Designing a nanobody against ubiquitin-related modifier 1

The target was a homolog of ubiquitin-related modifier 1 from Aculeata, the group containing ants, bees and stinging wasps.

Target sequence: MSIESSSVPVIIEFGGGAELLFDKKKKHSVDLPGNEWTIQKLLFWIKDNLLKERPELFMQGDTVRPGILVLVNDTDWELLGESNYNINSGDTILFISTLHGG

Its binding site combined strand leucines (L69, L71), a polar loop (N73, D74, T75, D76), a short helix (including E78, L79 and L80) and nearby loop residues such as G81, Y85 and T98. The binder was a nanobody, numbered here sequentially along its chain.

Starting sequence: EVQLVESGGGLVQPGGSLRLSCAASGYSVSTLQAGWYRQAPGKGREFVAAINVDGKEYYADSVKGRFTISRDNSKNTVYLQMNSLRAEDTAVYYCAAKLPGSLSGIYWGQGTQVTVSS

Predicted structure:
Amino acid sequence: MSIESSSVPVIIEFGGGAELLFDKKKKHSVDLPGNEWTIQKLLFWIKDNLLKERPELFMQGDTVRPGILVLVNDTDWELLGESNYNINSGDTILFISTLHGG
Amino acid sequence: EVQLVESGGGLVQPGGSLRLSCAASGYSVSTLQAGWYRQAPGKGREFVAAINVDGKEYYADSVKGRFTISRDNSKNTVYLQMNSLRAEDTAVYYCAAKLPGSLSGIYWGQGTQVTVSS
């Protein structure tokens, strides 16, 4: 039995000001441990491993805070089952904040 | 305004095949992100397949290897080829589309019934 026999390499990106919640780092290349990752599971992983600010600035409940767009390889996650999307190796997941003072 | 009209549903035996069509109007399918959802009686709407403007395809695990999404720009139509159909594929199938970069929601078709029964 292998304790850690797999991982899911992904690129996580932040834009539209969302990067401010992550020390202004826009691009994060990560290997998600294990397998069977949904975006919902990813959101909690991001909260626990990357987020530098209060969680409510990024998440509301088990999804993103209103005003954050989520793109999977430039495809709107609303077409892909939203938080239930099963993440594939090599996916790029982009979180864009659209709420700002202008 | 994007309008979507599904067709091609029907009754088919297990193991059979069916091709659904989603005719788009009001916008070119070549510039849309498009997909298919389905809803079985008493259940929530579930993702089936999607295709991005660059042609990358996405599939739910339950249909991977059996269903193929495609589009034909000359007919402004998105297709779902469904092979090796099973009873659990029985549902109303909905075409869905999104304008890339738009804050608007998903455009939905009216749905087409697929029934897999012996």

All structures and outcomes described here came from computation, with nothing measured. Each design was made from, and compared with, the best one so far, called the working design.

Under Q33P, in CDR1, predicted affinity held steady. The glutamine had hydrogen-bonded to the backbone of target D74 and D76. Proline lost those bonds but still rested against target T75 and L79, and binder N52 lost its bond to T75. These bonds therefore seemed dispensable here. The starting sequence remained the working design.

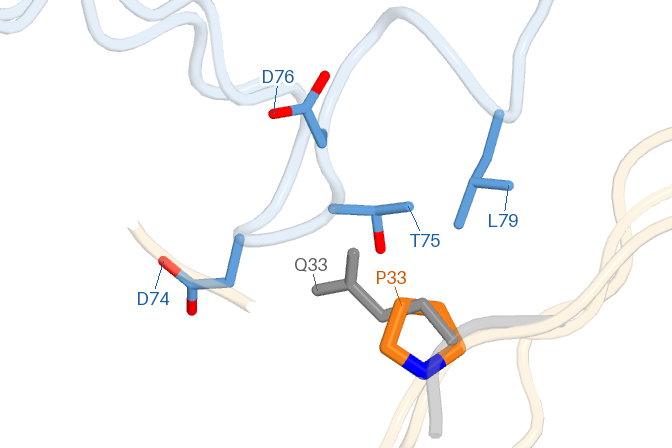
Q33P beside target D74, T75, D76 and L79, with the old side chain gray, the new one orange and target residues blue. These views use one predicted model apiece and draw its polar contacts as dashes; the description keeps to bonds found in a majority of the models.

The next design carried G101R, in CDR3, and predicted binding improved. Glycine had made no lasting contact, whereas arginine lay against target L71 and formed a salt bridge with D74. Its long aliphatic stem and positive tip probably suited a spot where a leucine adjoined an acid. The change entered the working design.

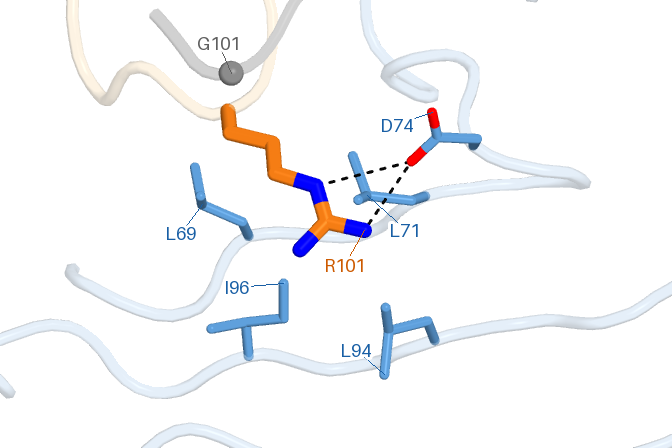
G101R with target L69, L71, D74, L94 and I96.

The binder with N52T, in CDR2, was predicted to fall far short of the working design. Threonine still touched target T75 but lost asparagine's hydrogen bond to it. Since Q33P had shed that bond without penalty, the shorter, branched side chain may also have fitted the loop poorly. N52 was retained.

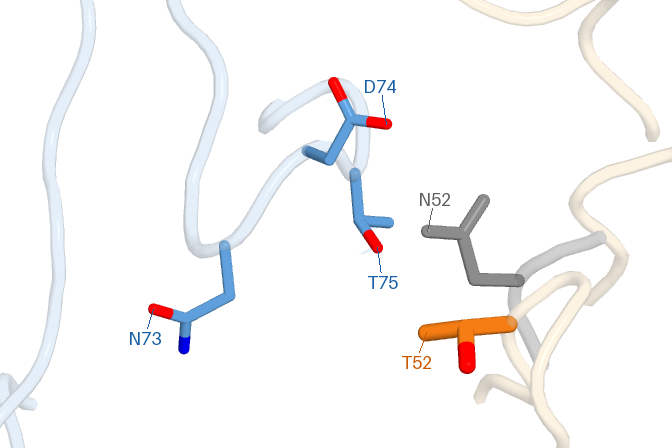
N52T with target N73, D74 and T75.

With L103V and I106V together in CDR3, predicted affinity rose. Position 103 gave up target L69 but kept T98, while V106 met target E78 and L79 as isoleucine had. The contacts did not explain the gain, and this design could not separate the changes. Both were carried forward alongside R101.

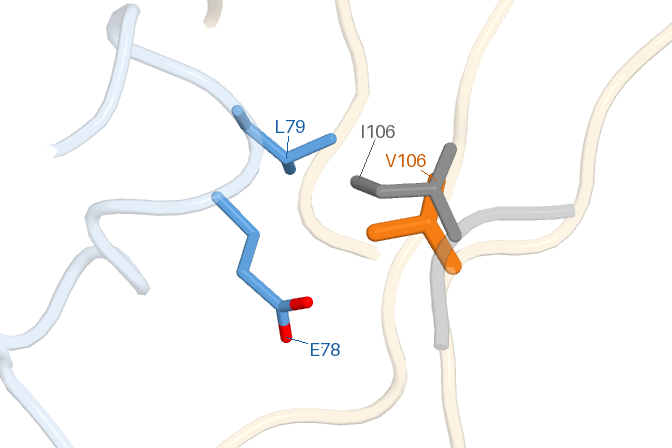
I106V with target E78 and L79.

Pairing Q33D with S102T, in CDR3, made predicted binding much worse. Aspartate lost the glutamine's backbone bonds and touched target L79 instead of T75, while binder N52 and Y58 lost their bonds to target N73. Position 102 only grazed target L69 and D76 in either form. A negative charge near target D74 and D76 was a plausible cause, though unproven, and neither change was kept.

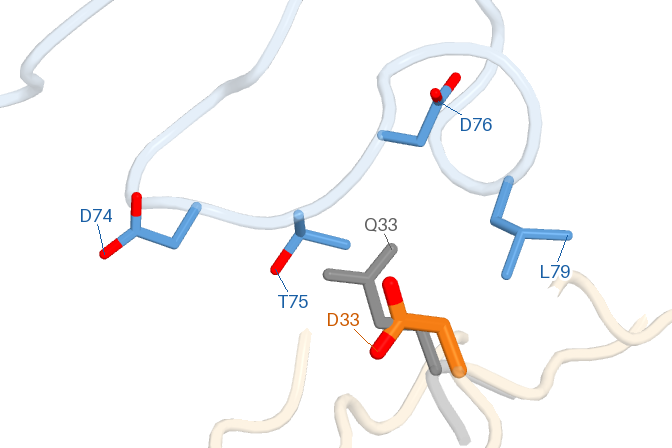
Q33D with target D74, T75, D76 and L79.

The binder with N52Y and Y58N, both in CDR2, was predicted to do far worse than the working design. N52 had hydrogen-bonded to target N73 and T75, and Y58 had bonded to N73 while lying against L80 and Y85. After the exchange, the binder could not be placed reliably on the target, so no new contacts could be read. The pair was discarded.

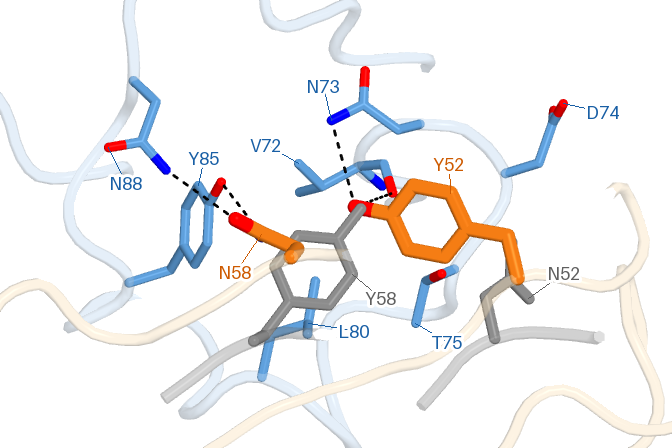
N52Y and Y58N with target V72, N73, D74, T75, L80, Y85 and N88.

Under K56T, in CDR2, modelled affinity stayed about level. Lysine had only brushed target N73, and threonine made no persistent contact, as suited a position on the rim of the interface. Binder N52 lost its bond to the N73 backbone without evident cost. The working design kept K56.

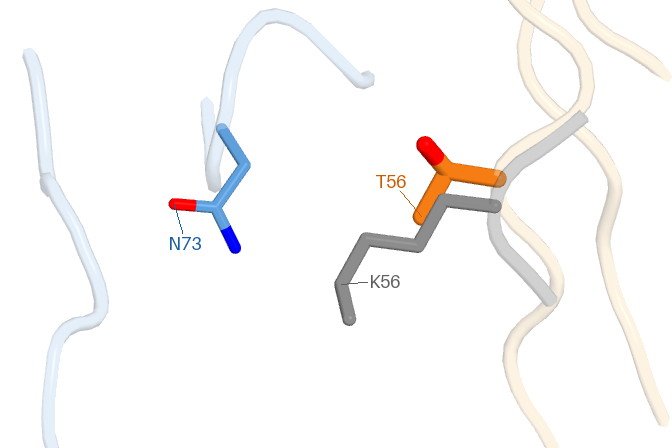
K56T with target N73.

For R101N, the predicted consequence was weaker binding. Asparagine, shorter and uncharged, preserved neither the packing on target L71 nor the salt bridge with D74. This supported the inference that arginine's reach and charge were useful, and R101 stayed.

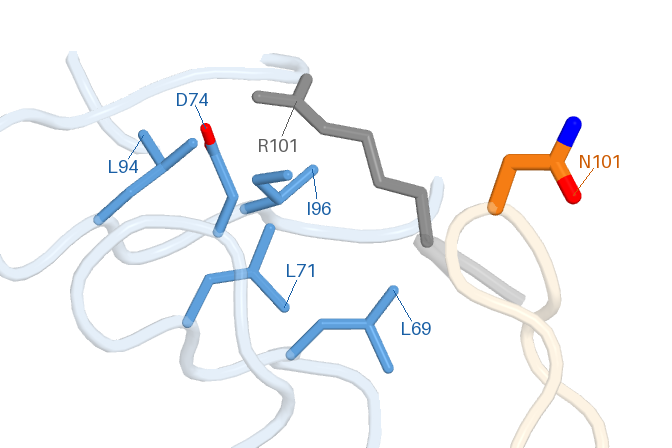
R101N with target L69, L71, D74, L94 and I96.

The binder with A50M, in CDR2, trailed the working design by a wide predicted margin. Alanine had sat against target L79, and methionine touched T75 and L80 as well. More contact did not mean a better fit: the larger side chain probably crowded a space that a methyl group already filled. The change was dropped.

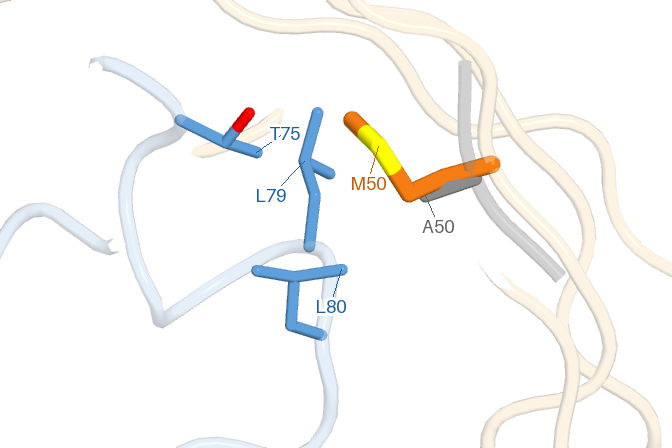
A50M with target T75, L79 and L80.

With K56T and V103L combined, predicted affinity was little changed. T56 again lay clear of the target, while the restored leucine reached target G67 and L69 in addition to T98, and binder V106 lost touch with L79. Because K56T alone had been neutral, position 103 appeared to accept either residue, suggesting that the earlier gain owed more to I106V. Neither change was adopted.

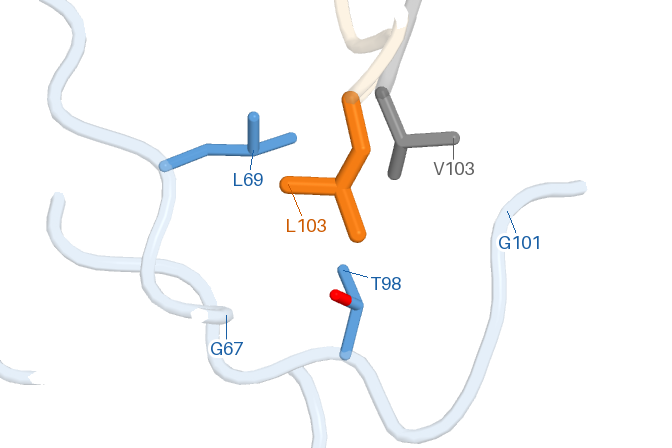
V103L with target G67, L69, T98 and G101.

Introducing Q33G and N52E weakened predicted binding severely. Glycine lost the glutamine's hold on target D74, T75 and D76, and scarcely reached L79. Glutamate touched T75 but lacked asparagine's hydrogen bonds to N73 and T75. Removing one side chain and adding an acid beside the acidic loop could each have contributed, and both changes were set aside.

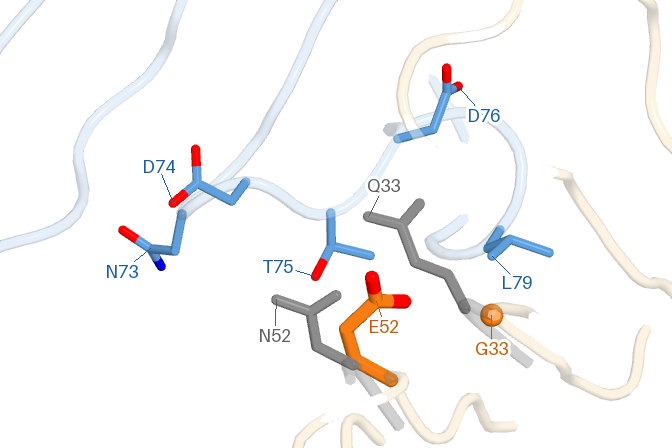
Q33G and N52E with target N73, D74, T75, D76 and L79.

The binder with Y58G was predicted to underperform the working design. Glycine offered nothing in place of the hydrogen bond to target N73 or the packing against L80 and Y85, and binder A50 lost contact with L79. Tyrosine, with its ring and hydroxyl, seemed well matched to this partly hydrophobic, partly polar patch, and it was retained.

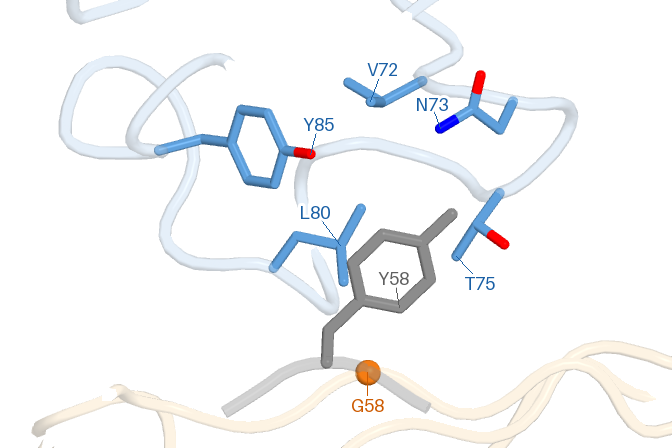
Y58G with target V72, N73, T75, L80 and Y85.

Under A34M, in CDR1, computed affinity remained much the same. Both residues made only glancing contact with target L79, so the added bulk probably lay away from the interface. Binder A50 lost its contact with L79, and the change was not taken up.

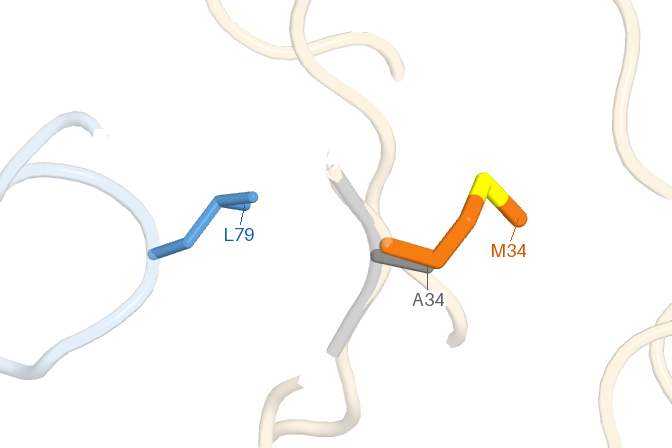
A34M with target L79.

The combination of K56T with A97Q, in CDR3, left predicted binding about where it was. T56 gave up lysine's faint contact with target N73, and glutamine, like alanine, merely skimmed L79. Both positions appeared peripheral, and the working design stood.

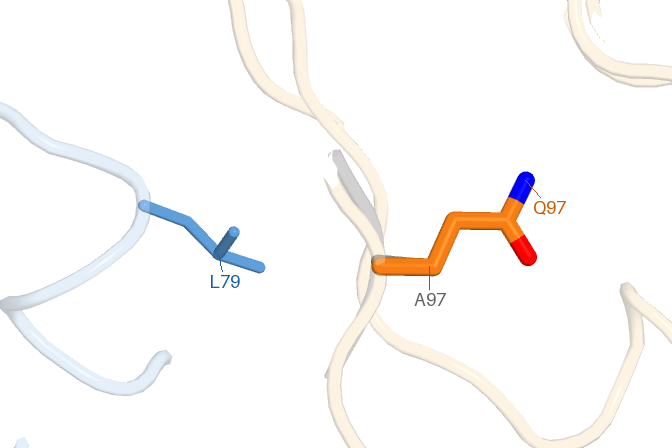
A97Q with target L79.

The binder with Y58E and A97W fell far below the working design in predicted binding. Glutamate kept contact with target L80 but lost N73 and Y85, while tryptophan hardly touched L79. Binder N52 also lost its hydrogen bonds, and F47 its contact with target G81. Losing the tyrosine probably mattered, as with Y58G, but the new charge or the bulky tryptophan could have added to the cost. Neither was kept.

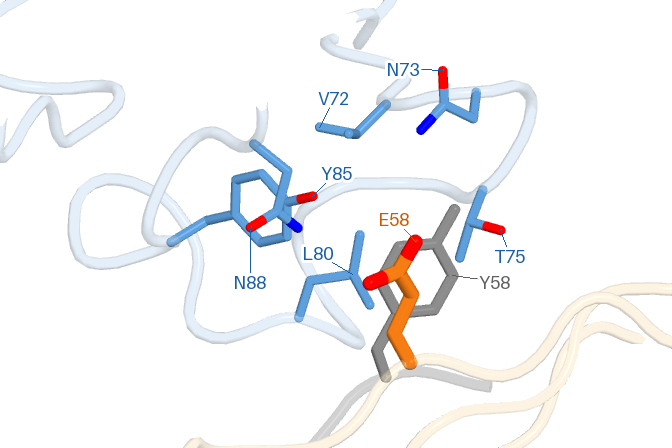
Y58E with target V72, N73, T75, L80, Y85 and N88.

Under Q33E, predicted affinity went down. Glutamate kept the contact with target T75 and the backbone bond to D76 but lost that to D74, and binder N52 and Y58 lost their bonds to target N73. Since neutral proline had been tolerated earlier without any such backbone bonds, repulsion from the acidic loop was the likelier explanation. Q33 stayed.

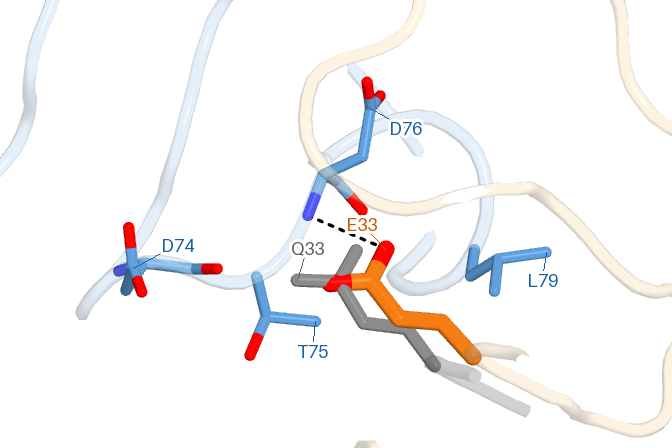
Q33E with target D74, T75, D76 and L79.

For R101P, the prediction was much weaker binding. Proline lost the packing on target L71 and the salt bridge with D74. Asparagine had lost these too at a smaller cost, so proline's rigid ring may also have distorted CDR3. The change was rejected.

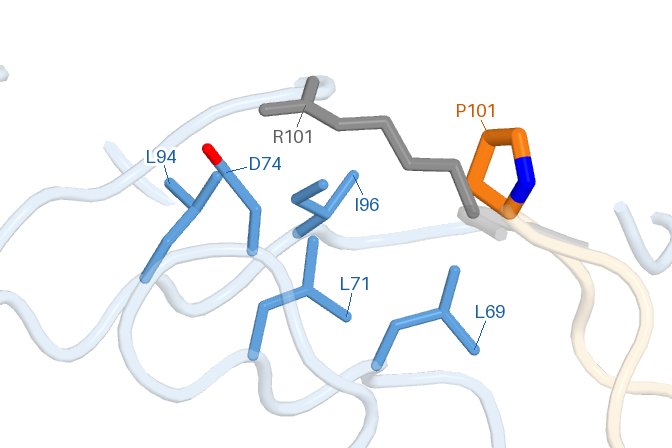
R101P with target L69, L71, D74, L94 and I96.

The best design overall thus carried G101R, L103V and I106V. It was predicted to bind far better than the starting nanobody, with a confidently modelled interface.

Final sequence: EVQLVESGGGLVQPGGSLRLSCAASGYSVSTLQAGWYRQAPGKGREFVAAINVDGKEYYADSVKGRFTISRDNSKNTVYLQMNSLRAEDTAVYYCAAKLPRSVSGVYWGQGTQVTVSS

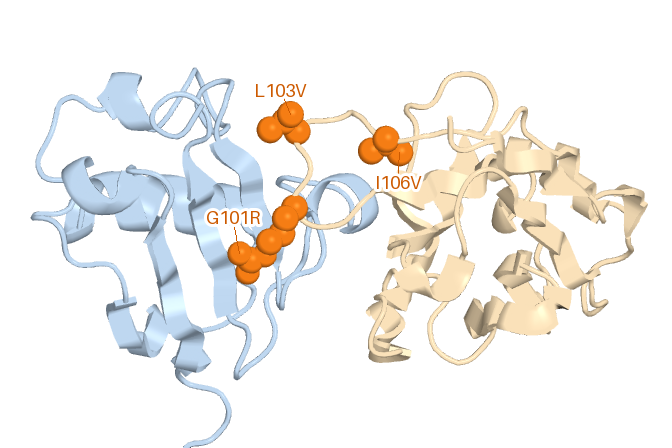
The final complex, with the target pale blue, the binder pale orange and side chains that differ from the start shown as orange spheres.

Taken together, the predictions favored a binder that enclosed the target's helix and complemented its acidic loop. Binder Y37 and F47, both in the framework, gathered around target L79 with A50 and V106, while K98 formed salt bridges with target D76 and E78. Of these, Y37, F47 and K98 were never varied, so their importance was inferred from contacts alone.

The favored side chains were a long, positive arginine at binder position 101 for target L71 and D74, asparagine at 52 for N73 and T75, and tyrosine at 58 for N73, L80 and Y85. Position 50 appeared to need a small residue, position 33 did best with uncharged glutamine or proline, and 106 probably preferred valine. Positions 34, 56, 97 and 103 accepted some variation. The predictions argued against acids facing the target's acidic loop, bulk at 50, proline at 101, and replacing N52 or Y58.